# Editing a minibinder against the YodL-like protein

The target is the YodL-like protein from *Bacillus coahuilensis*.

Target sequence: MWEKVAQKTFFEYELTLYQTEQFGDKKGYQLVHRDTILGSTHDFALEVLYKMLNVQDSIPADYKGRYVSTGDIVQIDEGRKGSTFYRLEVGGWNRINRIHLR

Starting minibinder: MPEAYRPVLEPLIRFARSHGGNESFYRVQIEVLLDEFFEELRELILEEDPDISEEELEEFLRKAREEMRREFLRALEEVEEERQ

This is the structural model for those sequences.
Amino acid sequence: MWEKVAQKTFFEYELTLYQTEQFGDKKGYQLVHRDTILGSTHDFALEVLYKMLNVQDSIPADYKGRYVSTGDIVQIDEGRKGSTFYRLEVGGWNRINRIHLR
Amino acid sequence: MPEAYRPVLEPLIRFARSHGGNESFYRVQIEVLLDEFFEELRELILEEDPDISEEELEEFLRKAREEMRREFLRALEEVEEERQ
């Protein structure tokens, strides 16, 4: 039973969080945080980042961004596999084309 | 049962050893890992014993989750001590 669940493969993902100057802006994204997060999937890694930067006790002392909210973009870099971009929208993270990161 | 759940924790312990970081980060990381693990474990238990009472199932899962969290935090403490 435990062995059936325990055999997940984990990857080291590099996540970069981008925010605009003001909530609601559609361009002017700037890097506000970067981290390496262990996860089994992109959704796992995105959830870790979201919770870290939306739970008061977990926010790094040097973090200068807003609480992660709709409109924010995360880049997940997988090395030779390239990058995948997600935007937080109502209902969760949605995969987007990198052209939206302006 | 340390041996039963050690493979679940081992990747994160190895990651902590290699990358460092603070306790707050790993407390978030472990909770997301445990959420994923216990969701799957619940499904497997219900497949194996569909007549298990909800009270027994939830108590078992709660205790196991607490034990795994405690074991991970203990291991993280050891990693930090090795750095000192």

All structures and changes in binding described here are computed predictions, with no measurement to confirm them.

## 1. Gln29→Leu

What happens when the binder's second helix trades an amide for a hydrocarbon through Gln29→Leu? The candidate ranks worse than the starting design, which remains the incumbent, the best so far. Leucine keeps the contact with target Val48 but cannot reproduce glutamine's hydrogen bond to the backbone of target Leu38. Binder Leu12 also loses touch with that residue, and either loss may contribute.

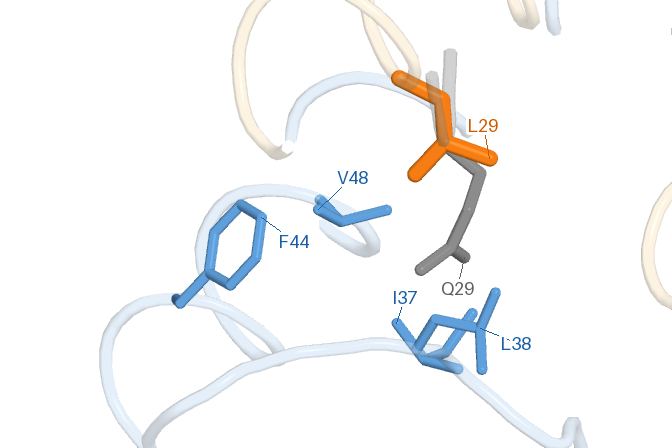
Gln29→Leu near target Leu38, Phe44 and Val48, with the old side chain gray, the new one orange and target residues blue. Throughout, dashed lines are the polar contacts of just the one model drawn; the text counts only contacts that most of the models share.

## 2. Glu40→Asp

How does Glu40→Asp, which shortens an acid on helix 2, fare? It is predicted to stabilize the complex and is carried forward. Aspartate preserves the salt bridge to target Lys8 while giving up contact with target Val5. Perhaps the shorter chain sacrifices less freedom of motion to hold the same charge pair.

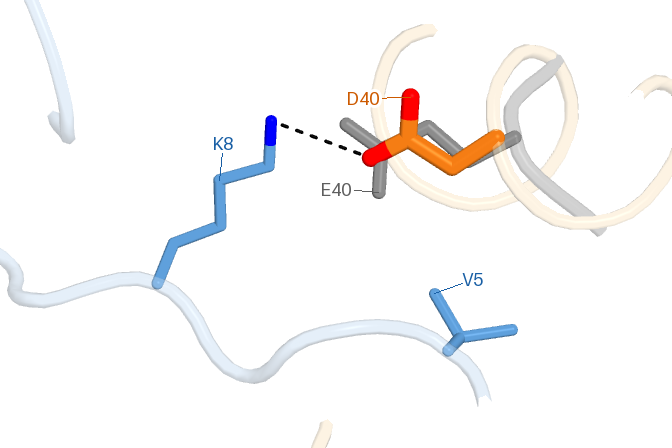
Glu40→Asp beside target Val5 and Lys8.

## 3. Tyr5→Met, Phe15→Arg, Glu36→Asp, Glu48→Asp

What comes of replacing two rings, Tyr5→Met and Phe15→Arg, while shortening two acids, Glu36→Asp and Glu48→Asp? The candidate ranks far worse than the incumbent. In the binder's opening loop, Met5 lets go of target Trp2. On helix 1, Arg15 exchanges the ring's contacts with target Glu12, Thr36 and Leu38 for a salt bridge to target Asp35. Binder Asp36 still engages target Lys8 and Ser40, and Asp48 still meets target Met1, so the lost rings are plausible causes, though neither is isolated.

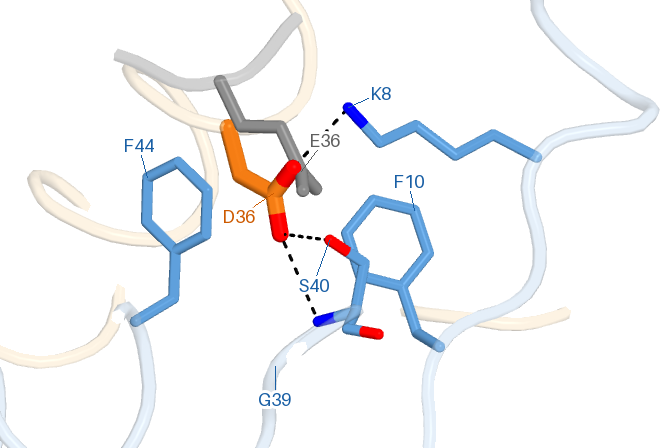
Glu36→Asp among target Lys8, Phe10, Ser40 and Phe44.

## 4. Phe37→Leu

What does Phe37→Leu, one hydrophobic residue for another on helix 2, do? It is expected to hurt greatly. Phenylalanine lies against target Trp2 and Val5, whereas leucine meets target Val5 and Lys8 and misses the tryptophan. Binder Met68 picks up a contact there, but apparently cannot replace the fit between two aromatic rings.

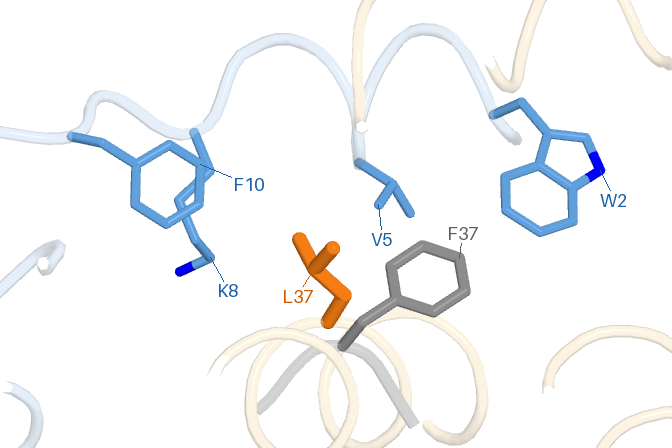
Phe37→Leu with target Trp2, Val5, Lys8 and Phe10.

## 5. Phe15→Val

And how does Phe15→Val on helix 1 compare with the incumbent? It ranks far worse. The ring spans target Glu12, Thr36 and Leu38, all in strands, while valine reaches only the threonine. Binder Arg14 gains a salt bridge to target Glu12, but this surface seems to need the broad cover of a larger side chain.

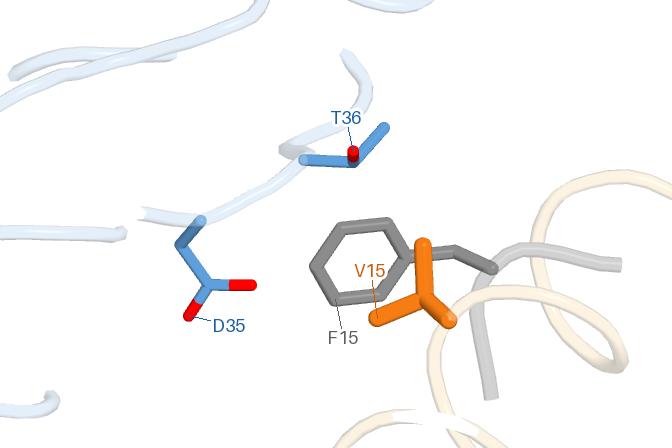
Phe15→Val near target Asp35 and Thr36, with the old binder laid onto the new pose.

## 6. Val32→Ser

What if Val32→Ser puts a hydroxyl on helix 2? A large reduction in affinity is expected. Valine nestles against Phe44, Glu47 and Val48 on a target helix, and serine retains only the phenylalanine contact. A small polar group probably leaves this largely nonpolar patch underfilled. Binder Phe15 also loses part of its footing.

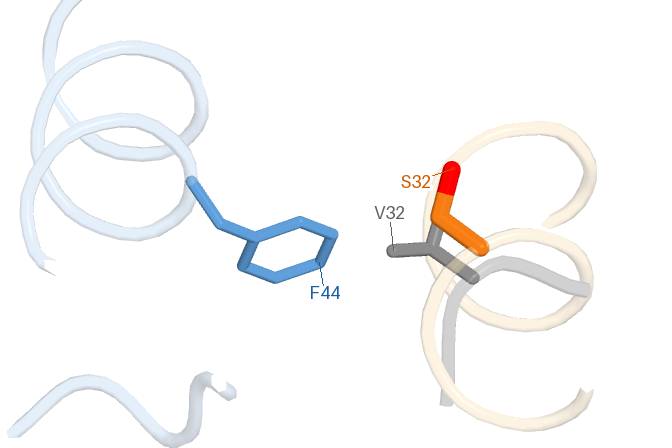
Val32→Ser beside target Phe44, with the old binder superimposed on the new pose.

## 7. His19→Lys, Val28→Ile, Leu33→Ile, Glu66→Arg

Where do His19→Lys, Val28→Ile, Leu33→Ile and Glu66→Arg, spread over all three helices, leave the design? It ranks better, and all four edits enter the incumbent. Binder His19's hydrogen bond to target Glu12 gives way to a lysine salt bridge with target Asp35 and a hydrogen bond to the backbone of target Thr36. The larger Ile28 reaches target Met52 as well as Val48 and Lys51. Ile33 keeps target Phe10 but loses Phe44, and position 66 makes no lasting contact with either side chain. The new charge pair and fuller packing are reasonable explanations, but the credit belongs to the set.

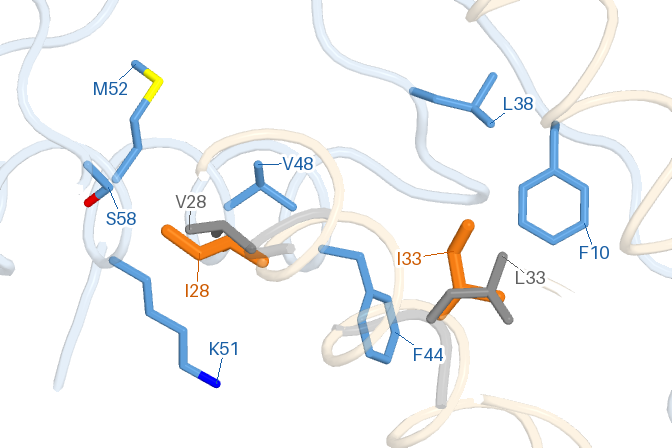
Val28→Ile and Leu33→Ile with target Phe10, Phe44, Val48, Lys51 and Met52.

## 8. Ser18→His, Ile28→Leu, Phe37→Val, Glu48→Lys

What is the net effect of Ser18→His on helix 1 with Ile28→Leu, Phe37→Val and Glu48→Lys on helix 2? Together they are predicted to destabilize the complex severely. Binder His18 gains a hydrogen bond to target Glu12, and Lys48 stays against target Met1. However, Leu28 loses target Val48, and Val37 loses target Trp2 and Ala6. Removing the ring echoes candidate 4, although the other edits may share the blame.

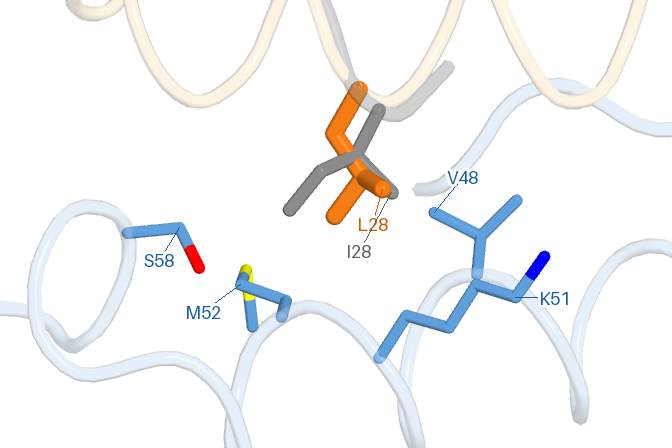
Ile28→Leu near target Val48, Lys51, Met52 and Ser58.

## 9. Ala64→Asp

How does the interface respond to Ala64→Asp on helix 3? The edit is expected to hurt and is dropped. Both side chains touch target Trp2, so the contacts alone do not explain the result. One possibility is the cost of stripping water from a carboxylate beside the indole ring.

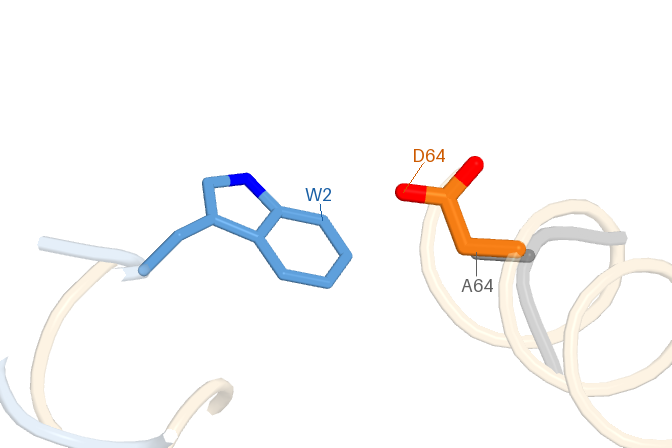
Ala64→Asp next to target Trp2.

## 10. Gln29→Leu

What does Gln29→Leu do in the present incumbent? This time it is expected to enhance affinity, and it is kept. The hydrogen bond to the backbone of target Leu38 disappears again, but leucine now lies against target Leu38 and Phe44, where in candidate 1 it met only target Val48. The intervening edits, including nearby binder Ile28 and Ile33, may let it settle into a better hydrophobic site. The same edit can rank differently as its surroundings change.

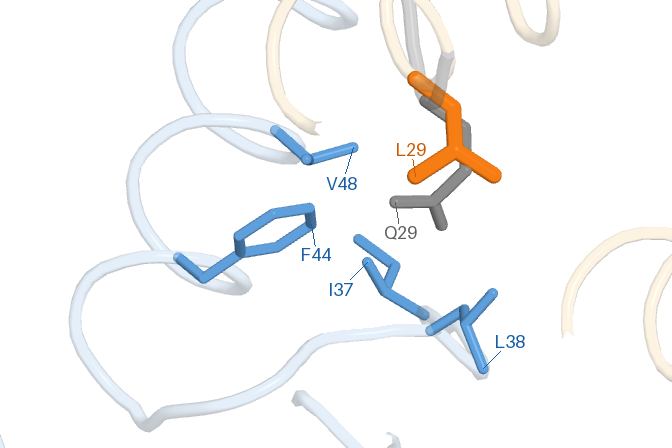
Gln29→Leu among target Ile37, Leu38, Phe44 and Val48.

## 11. Asp51→Gly

What follows from Asp51→Gly in the loop between the binder's second and third helices? The ranking is essentially unchanged, and the incumbent stays. Neither residue holds a contact with the target, which may be why losing a charge and adding flexibility count for little here.

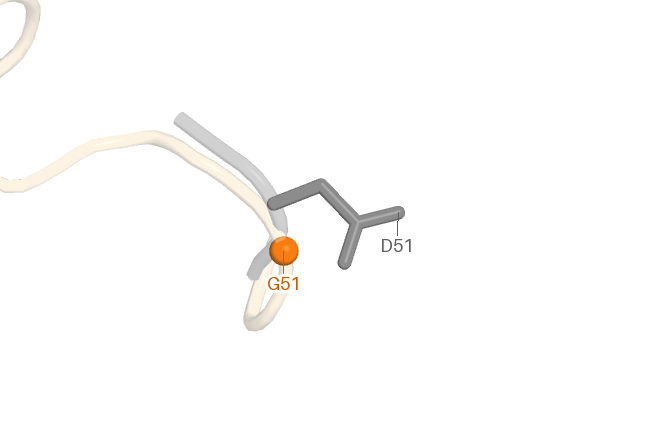
Asp51→Gly, with no target residue close enough to draw.

## 12. Phe25→Ala

How does Phe25→Ala, early in helix 2, turn out? The candidate ranks far worse. The ring rests on target Val48 and Met52, while alanine's methyl only grazes target Met52 and Ser58, probably leaving a gap. Farther away, binder Pro7 and Val8 lose target Ala6, suggesting that the disturbance spreads.

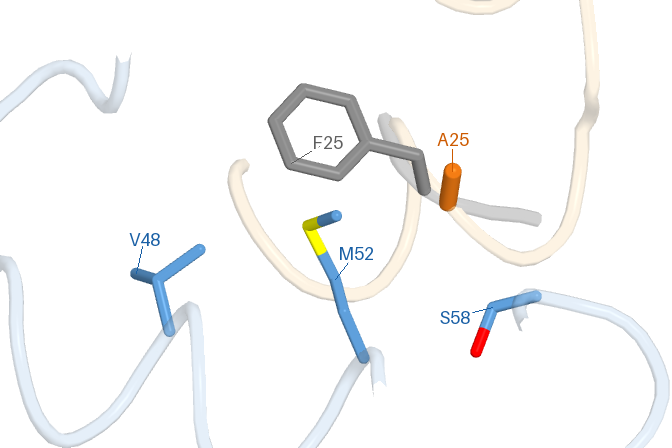
Phe25→Ala facing target Val48, Met52 and Ser58.

## 13. Lys19→Asn, Leu29→Ile, Phe37→Tyr, Ile45→Thr

What should we expect of Lys19→Asn, Leu29→Ile, Phe37→Tyr and Ile45→Thr together? The prediction is a strongly destabilized complex. Binder Asn19, shorter and neutral, gives up the salt bridge to target Asp35. On helix 2, Ile29 trades target Leu38 for Val48, Tyr37 keeps target Trp2 and Val5 but loses Ala6, and Thr45 meets target Met1 more fully. The missing charge pair and altered packing could both matter, and their effects cannot be separated.

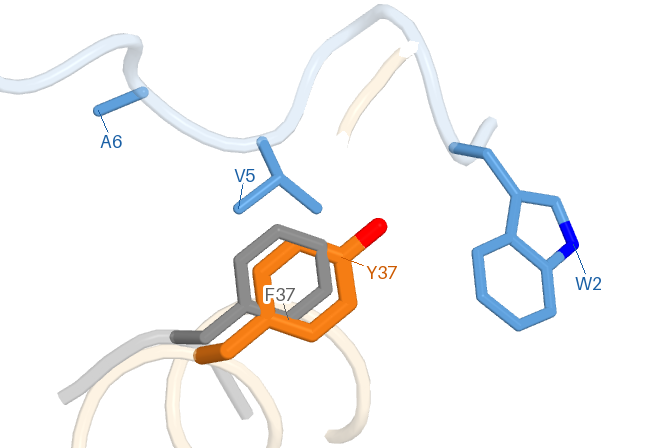
Phe37→Tyr beside target Trp2, Val5 and Ala6.

## 14. Phe25→Gln

What if position 25 takes a long polar side chain, as in Phe25→Gln? The candidate ranks about level with the incumbent, which keeps Phe25. Glutamine loses target Val48 but lies against target Met52 and Ser58, and hydrogen-bonds to that serine's backbone. Set beside alanine, this suggests that the position needs reach, and that a polar bond can compensate for some hydrophobic contact.

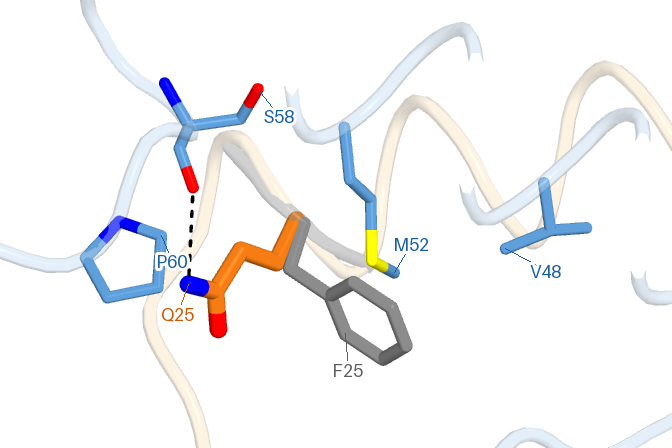
Phe25→Gln with target Val48, Met52, Ser58 and Pro60.

## 15. Phe25→Tyr, Phe37→Leu, Leu41→Lys, Ala64→Pro

How do Phe25→Tyr, Phe37→Leu and Leu41→Lys on helix 2 combine with Ala64→Pro on helix 3? They are expected to reduce affinity sharply. Each gives something up: Tyr25 loses target Val48, Leu37 loses target Trp2 and Ala6, Lys41 loses target Val5, and Pro64 loses target Trp2. Phe37→Leu already ranks far worse alone in an earlier background. A charge among nonpolar neighbors and a proline within a helix may add to the cost.

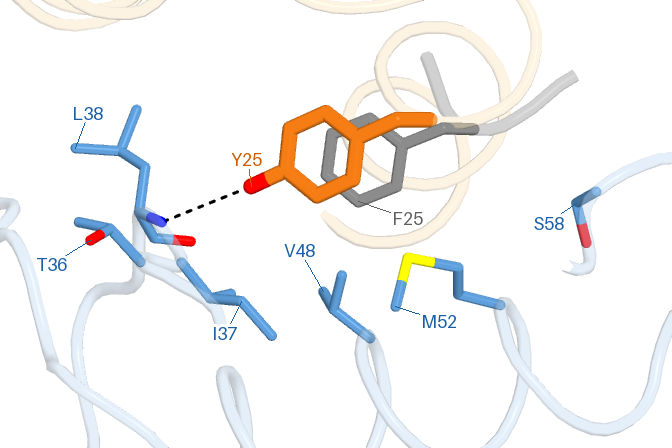
Phe25→Tyr near target Ile37, Val48, Met52 and Ser58.

## 16. Ser24→Arg

What does Ser24→Arg on helix 2 bring to the neighborhood of target Asp57? It is expected to hurt considerably. Arginine keeps serine's contacts with target Asp57 and Ser58 and adds a hydrogen bond to the aspartate's backbone, with no salt bridge. These contacts do not explain the drop, though its bulk may disturb binder Phe25, which moves from target Val48 to target Ile37.

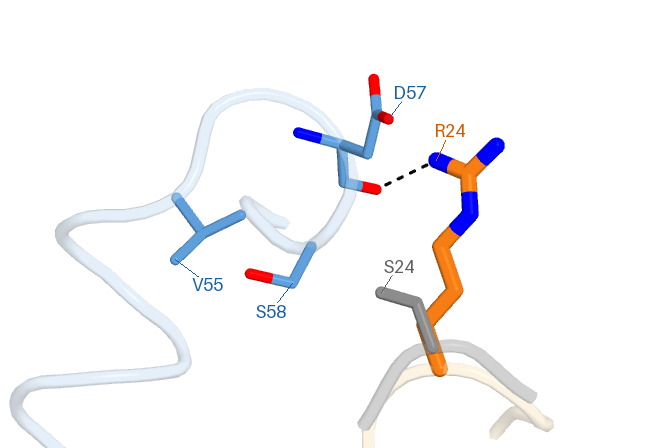
Ser24→Arg beside target Val55, Asp57 and Ser58.

## 17. Ala4→Phe, Val32→Trp, Leu44→Phe, Ile45→Tyr

What happens when Ala4→Phe, Val32→Trp, Leu44→Phe and Ile45→Tyr add rings to the opening loop and helix 2? The candidate ranks far worse, and the binder shifts on the target. Binder Phe4 stays against target Trp2, Trp32 extends to target Lys51, and Tyr45 hydrogen-bonds to the backbone of target Met1. Meanwhile binder Phe44 loses target Met1 and Val5, and binder Pro7 and Val8 lose target Ala6. The combined bulk may force a poorer overall fit.

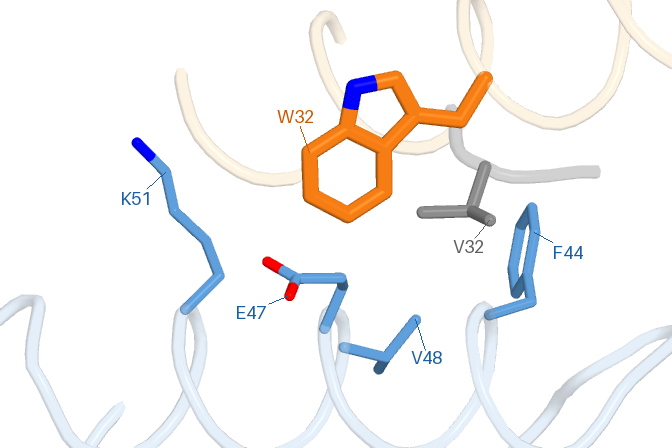
Val32→Trp against target Phe44, Glu47, Val48 and Lys51.

## 18. Pro7→Leu, Ser18→Glu, Val32→Tyr, Phe37→Ile

Where do Pro7→Leu and Ser18→Glu on helix 1 lead when joined by Val32→Tyr and Phe37→Ile? The set is predicted to destabilize the complex. Binder Leu7 adds contact with target Glu3, and Tyr32 keeps valine's partners. However, Glu18 brings a negative charge close to target Glu12, and binder Ile37 loses target Trp2 and Ala6. Repulsion and the missing ring are plausible costs, perhaps softened by binder Val8 newly reaching target Trp2 and Val5.

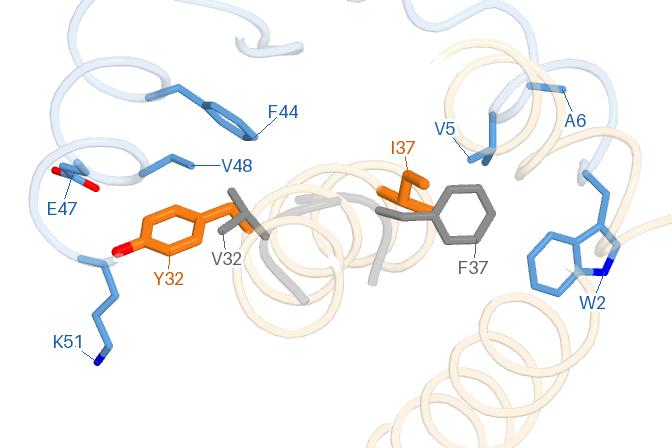
Val32→Tyr and Phe37→Ile with target Trp2, Val5, Ala6, Phe44, Glu47 and Val48.

## 19. Ala4→Met, Asp35→Trp, Glu36→Asn, Glu48→Asp

What results from Ala4→Met in the opening loop with Asp35→Trp, Glu36→Asn and Glu48→Asp on helix 2? The candidate ranks far worse, and its placement on the target is too uncertain to read new contacts. In the incumbent, binder Ala4 and Glu48 touch target Trp2 and Met1 respectively, and binder Asp35 sits near the like charge of target Glu47. Binder Glu36 meets target Lys8 and Phe44 and hydrogen-bonds to target Ser40. Disrupting that arrangement could matter, but the cause remains unknown.

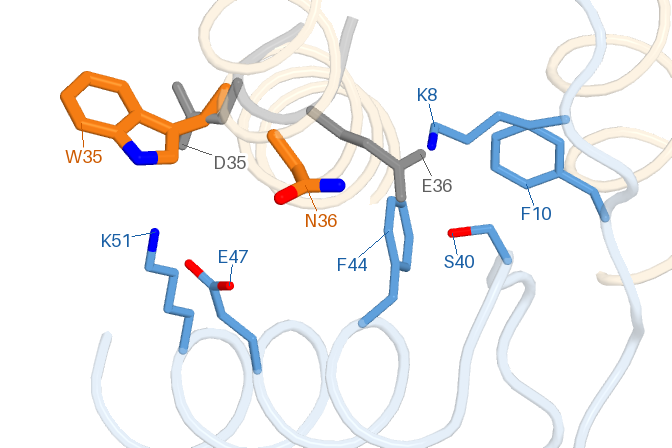
Glu36→Asn and Asp35→Trp laid onto the earlier design's pose, near target Lys8, Ser40, Phe44, Glu47 and Lys51.

## What the predictions favor

The best design overall is candidate 10, which ranks far better than the start and carries His19→Lys, Val28→Ile, Gln29→Leu, Leu33→Ile, Glu40→Asp and Glu66→Arg.

Final sequence: MPEAYRPVLEPLIRFARSKGGNESFYRILIEVILDEFFEDLRELILEEDPDISEEELEEFLRKARREMRREFLRALEEVEEERQ

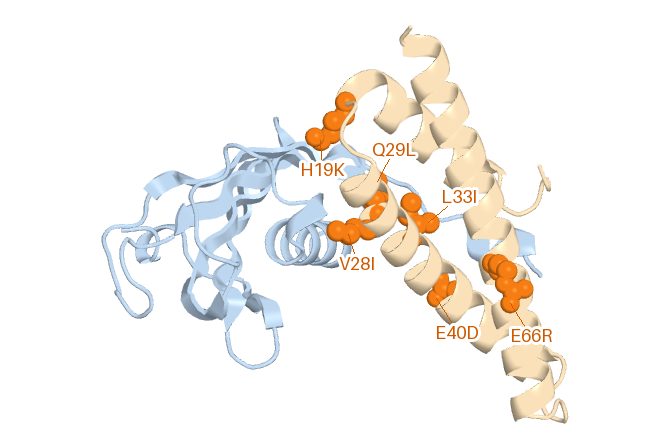
The whole final complex, with the target pale blue, the binder pale orange and side chains that differ from the start as orange spheres.

So what does this target want from a binder? The predictions favor a closely fitted hydrophobic face. Single edits make the strongest case for binder Phe37 against target Trp2 and Val5, binder Phe15 across the target's strands, and binder Val32 against target Phe44 and Val48. Position 25 appears to need enough length to rest on target Met52, which phenylalanine and glutamine both supply. Leucine is favored at 29 in the background containing Ile28 and Ile33, where it meets target Leu38 and Phe44.

Around that face, the predictions favor complementary charges: a short acid at 40 for target Lys8 and, less certainly because it arrives with other edits, lysine at 19 for target Asp35. They disfavor smaller aliphatic replacements for the rings at 15 and 37, alanine at 25, serine at 32, arginine at 24, and an acid at 64 beside target Trp2. Adding several large rings at once also ranks poorly, even when it creates new contacts.